Mutations in an antibody Fv modelled against a Pedobacter acyl carrier protein

The target is an acyl carrier protein from Pedobacter, or possibly one domain of it.

Target sequence: MEEHKFLINFSKQFDETDPELIKIDTNFRELDEWSSLTALSVMAMSDTEYGVNLTAEDLGKSSTLADIYRIIKGKL

Starting Fv, with heavy (H:) and light (L:) chains each numbered sequentially and target residues left unprefixed: VH: QVQLQESGPGLVKPSETLSLTCSVSGGGFTKVLLTWIRQPPGKGLEWVGYIFSSRIIEYNPSLKSRITISVAPSKNHFSLELTSMTAADTAVYYCARRVLIRLRIQDYWGQGTLVTVSS VL: DIVMTQSPVSLPVTPGEPASISCNSSQSLDEPNGISSLDWYLQKPGQSPKLMIYLYSKRAFGVPDRFSGSGSGTDFTLKISRVEAEDVGVYYCMQSSLLPFTFGPGTRVDIK

In silico complex, binder last:
């Protein structure tokens, strides 16, 4: 699982967010577009792209994309 | 134009299983939140559960042991099964579809179907 | 579970006058981006609920601008600047910040 590919997949869950704002150290909860629906979209992306069950609890423990990346990678 | 319609039995005997289907026309199932909500007659609304993007499922903990939500995208349906029905489950059951596009929510509900549990 | 409460339980209104409905959550619905997952629904007699306000302050498609939502933390308000007869029904708030999603008990708005 490559980091830059993960960032691209994450950014695709957002319609209005500039992909340049999506970096490994980004706090995703501070993104203007972050909401319960975009959270669900990220969890669905994890299942579709990686076959990993990323849970609402996993997201609740996370602040940055690095945190999410680490969780998904650890469940591969 | 997105339209939703609930279908299923109006009368269910105690201890039997309720099966409801929501037909969804005019919209897809990707990145879509499909929700069941119920309302006992003369009372407020209760969230039953959802399925998001045909993959992410959550149930109300009060119903979790008795409930199954599923989708059949090829038939434009999503379904609710609720086992071991009691009088407390008598309610109008609504299906709803929500999607967020360009920061705007599209939120559509079916007209609801009354399910009565009667001995 | 997040418990939602609403006040008043019943709100008699005179057309042309303002109205205000409060919704309170048992814990904060705030997110770091300044958005709260708090919706308002209107259920007119004999109808299914219709989304009026989402993300605490945004009007849904087709909702007149006399409706506005505001609030933060645990306290949220729906305001109608000039009530019309078509605005009667039961108003529900709903939070979708934490599972399970929960509704307020409703505020019944009727013409005096």

All structures and effects on binding described here are computed estimates, and none has been measured.

1. Note on H:K31P with H:I101L: predicted binding falls sharply, and the model cannot place the Fv reliably on the target. In the parent, H:K31 of CDR-H1 hydrogen-bonds to the backbone of K12 and lies against Q13, while H:I101 of CDR-H3 has no consistent contact. Proline donates no hydrogen bond and constrains the backbone, which makes it the likelier cause, although the two mutations are not separated. The starting design remains the parent.

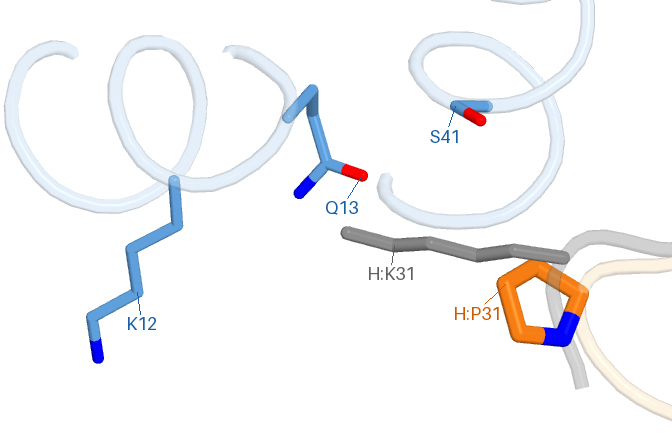
H:K31P near target residues K12, Q13 and S41, with the old side chain in gray, the new one in orange and the target's residues in blue. Throughout, dashed lines are the polar contacts of just the one model drawn; the text counts only contacts that most of the models share.

2. The CDR-H3 pair H:L100V and H:R102K appears to leave predicted binding about the same. H:L100 only grazes S35 and L37, whereas the valine rests against L37. At H:102, a faint contact with E16 gives way to an equally faint one with D15. Elsewhere, L:E31 gains a salt bridge to R29 and H:I56 loses contact with L40. Both mutations conserve the character of peripheral side chains, which may explain the neutral result. Neither is kept.

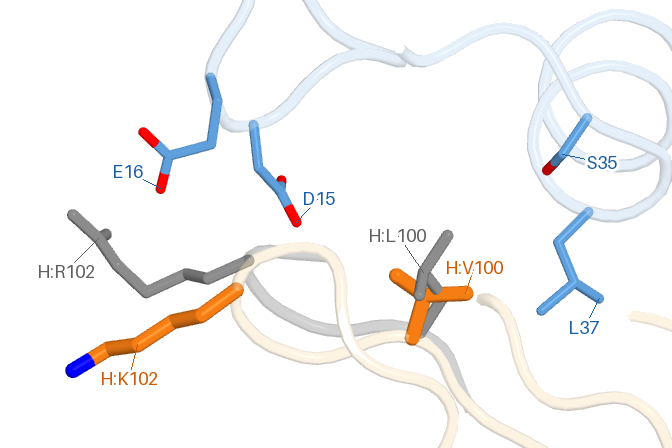
H:L100V and H:R102K, shown with target residues D15, E16, S35 and L37.

3. Two mutations are made in CDR-H2, H:Y50S and H:F52V. The predicted outcome is a steep decline, with no dependable binding pose. In the parent, H:Y50 lies against L40, and H:F52 covers L37, L40 and S41 on a target helix. Serine and valine are much smaller than these aromatic residues and probably leave the exposed leucines poorly buried. The share of each mutation is unknown, and the parent stands.

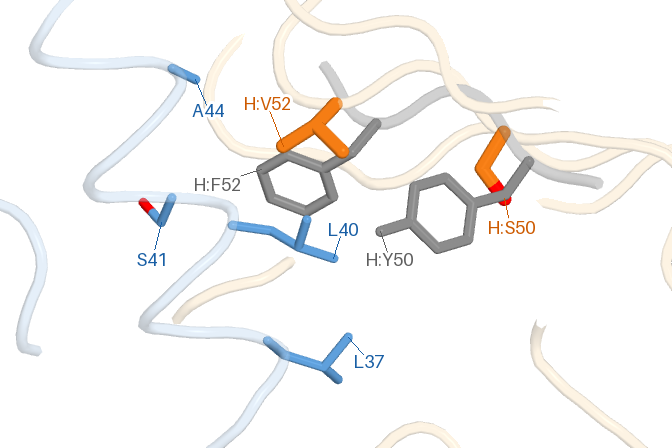
H:F52V and H:Y50S beside target residues L37, L40, S41 and A44.

4. Assessed with H:L100R and L:S96M, the binder is predicted to perform like the parent. Where H:L100 skims S35 and L37, the arginine forms salt bridges with D15 and E33 and lies along E33. L:S96, in CDR-L3, has no regular contact, and the methionine just reaches S36. H:L33 also shifts from L37 to L40. A positive charge suits these acidic loop residues, so the contacts alone do not explain the lack of gain. The pair is not retained.

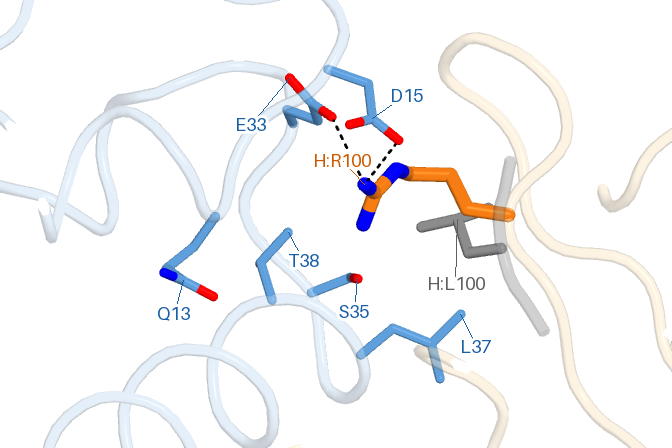
H:L100R among target residues Q13, D15, E33, S35, L37 and T38.

5. Once H:T30S is made, the modelled interaction is preserved as in the parent. Neither threonine nor serine at this CDR-H1 position holds a contact with the target, so removing a methyl group presumably matters little. The parent is unchanged.

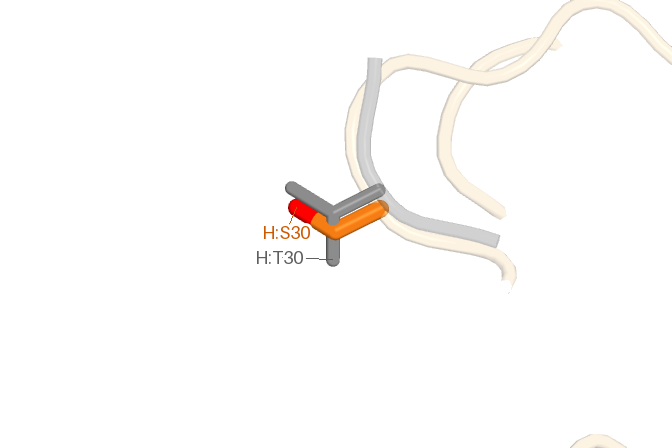
H:T30S, with no target residue near enough to be drawn.

6. In the L:S37D variant, the predicted interaction is strengthened. The original CDR-L1 serine makes no lasting contact, but the aspartate sits against S36 and hydrogen-bonds to both its side chain and its backbone. A carboxylate is a good acceptor for the hydroxyl and amide groups at the start of a helix, and it may anchor the whole loop. Consistent with this, L:E31 gains a salt bridge to R29 and L:N33 a backbone-to-backbone hydrogen bond with the same residue, although H:I56 loses L40. This variant becomes the parent.

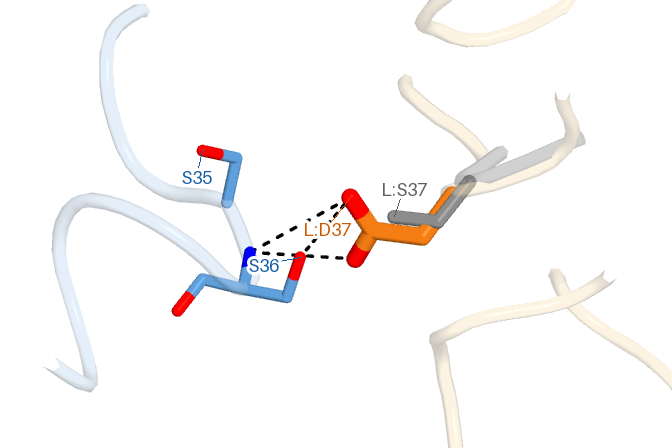
L:S37D next to target residues S35 and S36.

7. Note on H:R55W with L:I35K: predicted binding goes down. H:R55, in CDR-H2, forms a salt bridge with D47 and a hydrogen bond with T48. Tryptophan lies against D47 and N53 but keeps neither polar bond. In CDR-L1, the lysine turns a marginal contact with D32 into close contact and a salt bridge, while the bridge from L:E31 to R29 disappears. The losses plausibly outweigh the gain, though neither mutation can be blamed alone. Both are dropped.

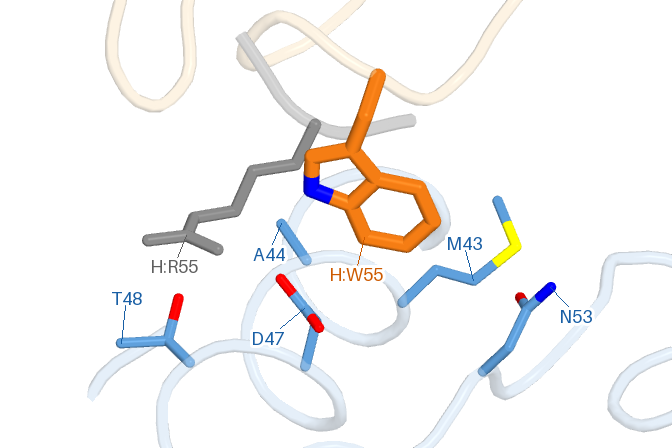
H:R55W with target residues M43, A44, D47, T48 and N53.

8. H:F52W appears to impair predicted binding severely. The parent's phenylalanine spans L37, L40, S41 and A44. Tryptophan retains L40 and S41 and adds a hydrogen bond to the L40 backbone, but loses L37 and A44. The larger ring probably cannot sit as closely along the helix, and the new bond does not seem to compensate. Phenylalanine stays.

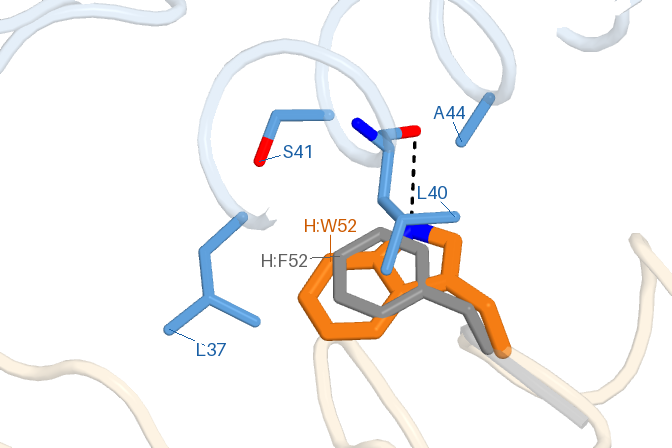
H:F52W against target residues L37, L40, S41 and A44.

9. Another mutation is made at this position, H:F52M. The predicted outcome is a decline, though a smaller one than with tryptophan. Of the phenylalanine's partners, methionine keeps only L40, and the pose shifts. H:S53 gains a hydrogen bond to D47, and H:R55 reaches G51 and N53 but loses its bond to T48. H:I56 leaves A44 and H:L103 leaves E33. Together, the variants at H:52 suggest that hydrophobicity is insufficient without the size and flat shape of a phenyl ring. The parent is retained.

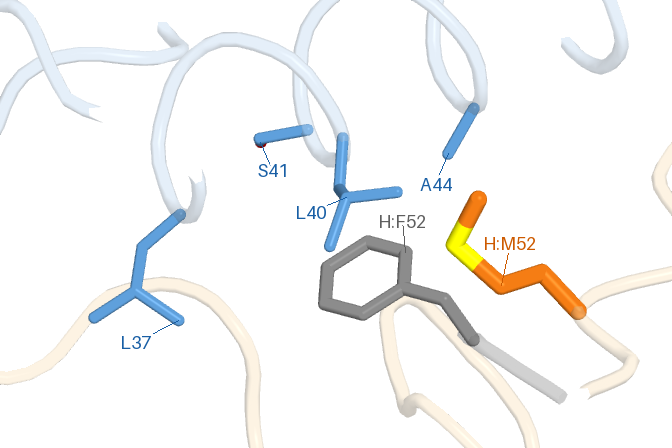
H:F52M alongside target residues L37, L40, S41 and A44.

10. Assessed with H:L100R alone, the binder is predicted to outperform the parent. The leucine only brushes D15 and L37. Arginine forms salt bridges with D15 and E33, hydrogen-bonds to the Q13 backbone and lies against T38, while H:R102 gains a salt bridge to E16. Its long, cationic side chain appears well matched to the acidic loops. The neutral result in variant 4 could reflect either the accompanying L:S96M or the absence of L:S37D. H:L100R is carried forward.

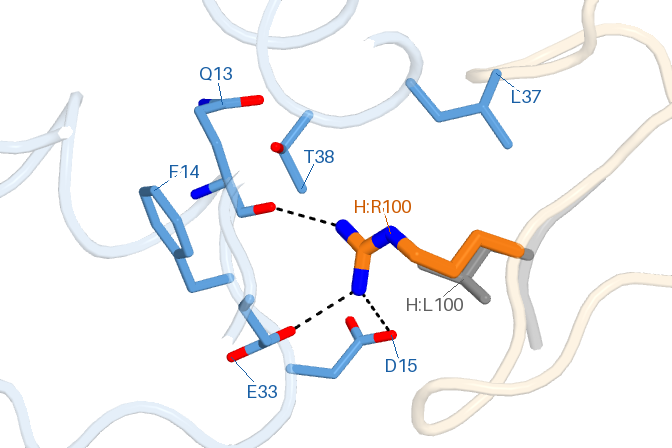
H:L100R surrounded by target residues Q13, F14, D15, E33, L37 and T38.

11. Once L:P32S is made, the modelled interaction is undermined. The CDR-L1 proline rests against R29, whereas serine makes only a glancing contact with G60. The heavy chain also suffers: H:K31 loses a hydrogen bond to Q13, H:R100 its contact with T38, and H:R102 a backbone hydrogen bond to D15. Proline may therefore hold the loop in a shape that helps seat the whole Fv. It remains in the parent.

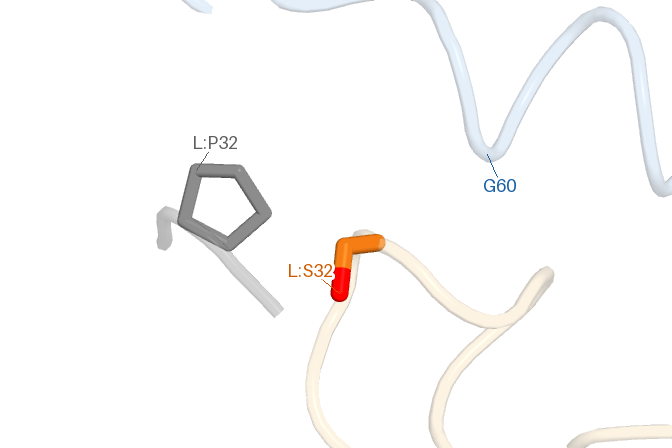
L:P32S with target residue G60, the old binder being superimposed on the new pose.

12. In the H:T30R variant, the predicted interaction is preserved. Like threonine and serine, arginine finds no stable partner here. H:R100 loses T38 and H:R102 its salt bridge to E16, without evident cost. Added positive charge seems to offer nothing where it meets no acidic residue, and the mutation is not adopted.

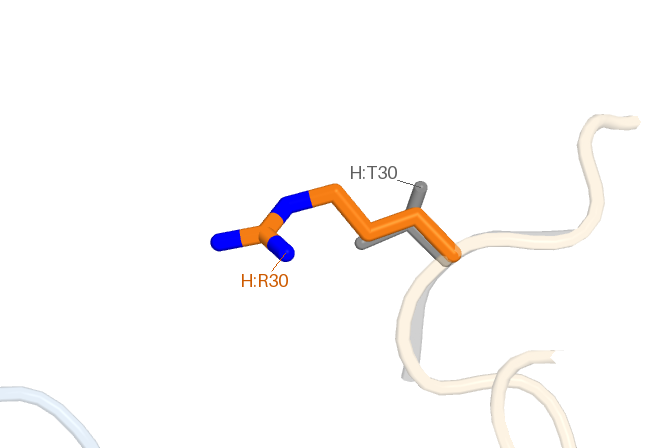
H:T30R, which has no target residue close enough to show.

13. Note on H:L103G with L:I35R: predicted binding goes up. In CDR-H3, H:L103 lies against E16 and E33, a poor chemical match for leucine. Glycine gives up these contacts and hydrogen-bonds to D15 through its backbone. In CDR-L1, an isoleucine that scarcely reaches D32 and W34 becomes an arginine that forms a salt bridge with D32 and a hydrogen bond to its backbone. L:D37 gains contact with S35 and L:S96 a hydrogen bond to S36, while H:R102 loses its bridge to E16. Either mutation could account for the gain, and both enter the new parent.

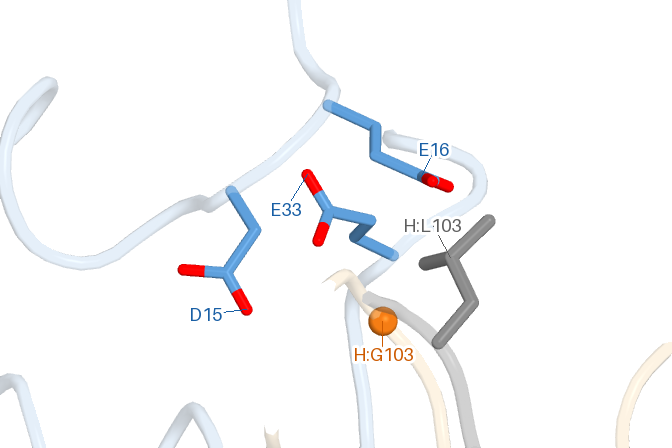
H:L103G near target residues D15, E16 and E33.

14. H:Q106E appears to have no appreciable effect on predicted binding. Neither residue at this CDR-H3 position engages the target consistently, so the new negative charge is probably too remote to matter. The parent keeps its glutamine.

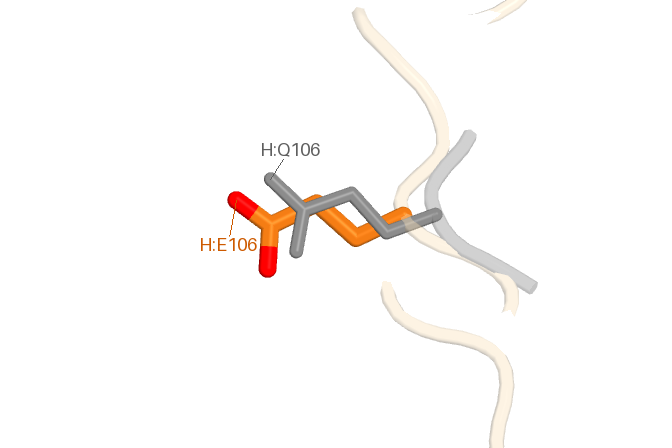
H:Q106E, with no target residue within drawing range.

15. The mutations H:R55G and H:I101T are made together. The predicted outcome is a decline. Glycine abolishes the arginine's contact and salt bridge with D47 and its hydrogen bond to T48, whereas isoleucine and threonine at H:101 both merely graze D15. As in variant 7, the contacts point to the loss of H:R55, although it is never mutated alone. Neither mutation is kept.

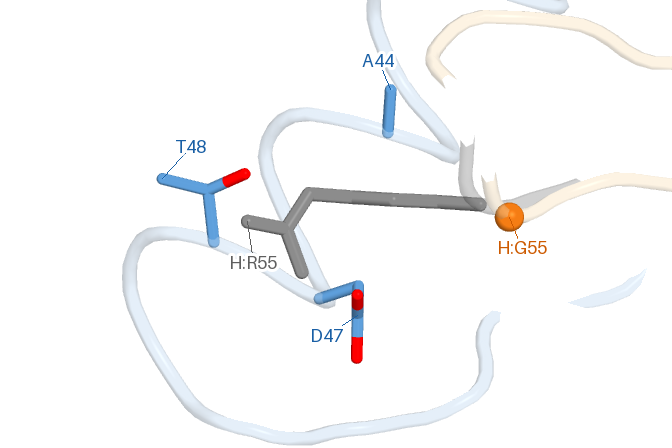
H:R55G opposite target residues A44, D47 and T48.

The best design overall is variant 13, which carries H:L100R, H:L103G, L:I35R and L:S37D. It is predicted to bind far better than the starting Fv, and its interface is modelled with confidence.

Final sequence: VH: QVQLQESGPGLVKPSETLSLTCSVSGGGFTKVLLTWIRQPPGKGLEWVGYIFSSRIIEYNPSLKSRITISVAPSKNHFSLELTSMTAADTAVYYCARRVRIRGRIQDYWGQGTLVTVSS VL: DIVMTQSPVSLPVTPGEPASISCNSSQSLDEPNGRSDLDWYLQKPGQSPKLMIYLYSKRAFGVPDRFSGSGSGTDFTLKISRVEAEDVGVYYCMQSSLLPFTFGPGTRVDIK

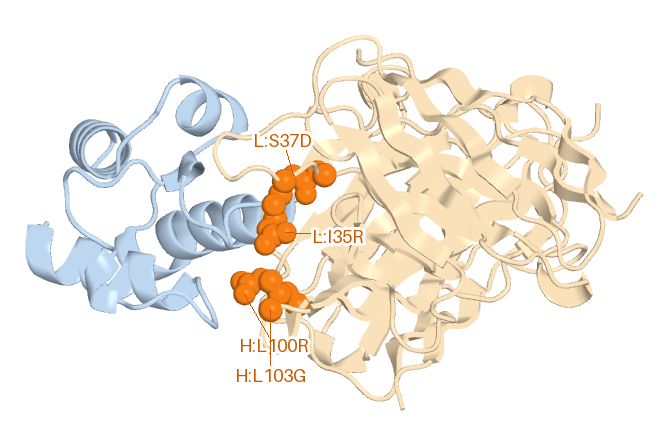
The whole final complex, with the target in pale blue, the binder in pale orange and the side chains that differ from the start as orange spheres.

The predictions favor a binder that covers the target's hydrophobic helix face and meets the surrounding residues with matched polar groups. The face formed by L37, L40, M43 and A44 is best served by phenylalanine at H:52, supported by H:L33, H:Y50, H:I56 and H:R98. The acidic residues favor long cationic side chains: H:R100 for D15 and E33 and, on evidence from paired mutations only, H:R55 for D47 and L:R35 for D32. Glycine at H:103 accompanies a backbone bond to D15. S36 favors a short acceptor, aspartate at L:37, while L:E31, L:P32 and L:N33 engage R29, and H:K31 bonds to K12 and Q13.

The predictions disfavor tryptophan or methionine at H:52 and serine at L:32. They also caution, from paired mutations, against shrinking both CDR-H2 aromatics, removing the charge at H:55 or placing proline at H:31. The mutations tried at H:30 and H:106, which lack steady target contacts, offer no expected gain.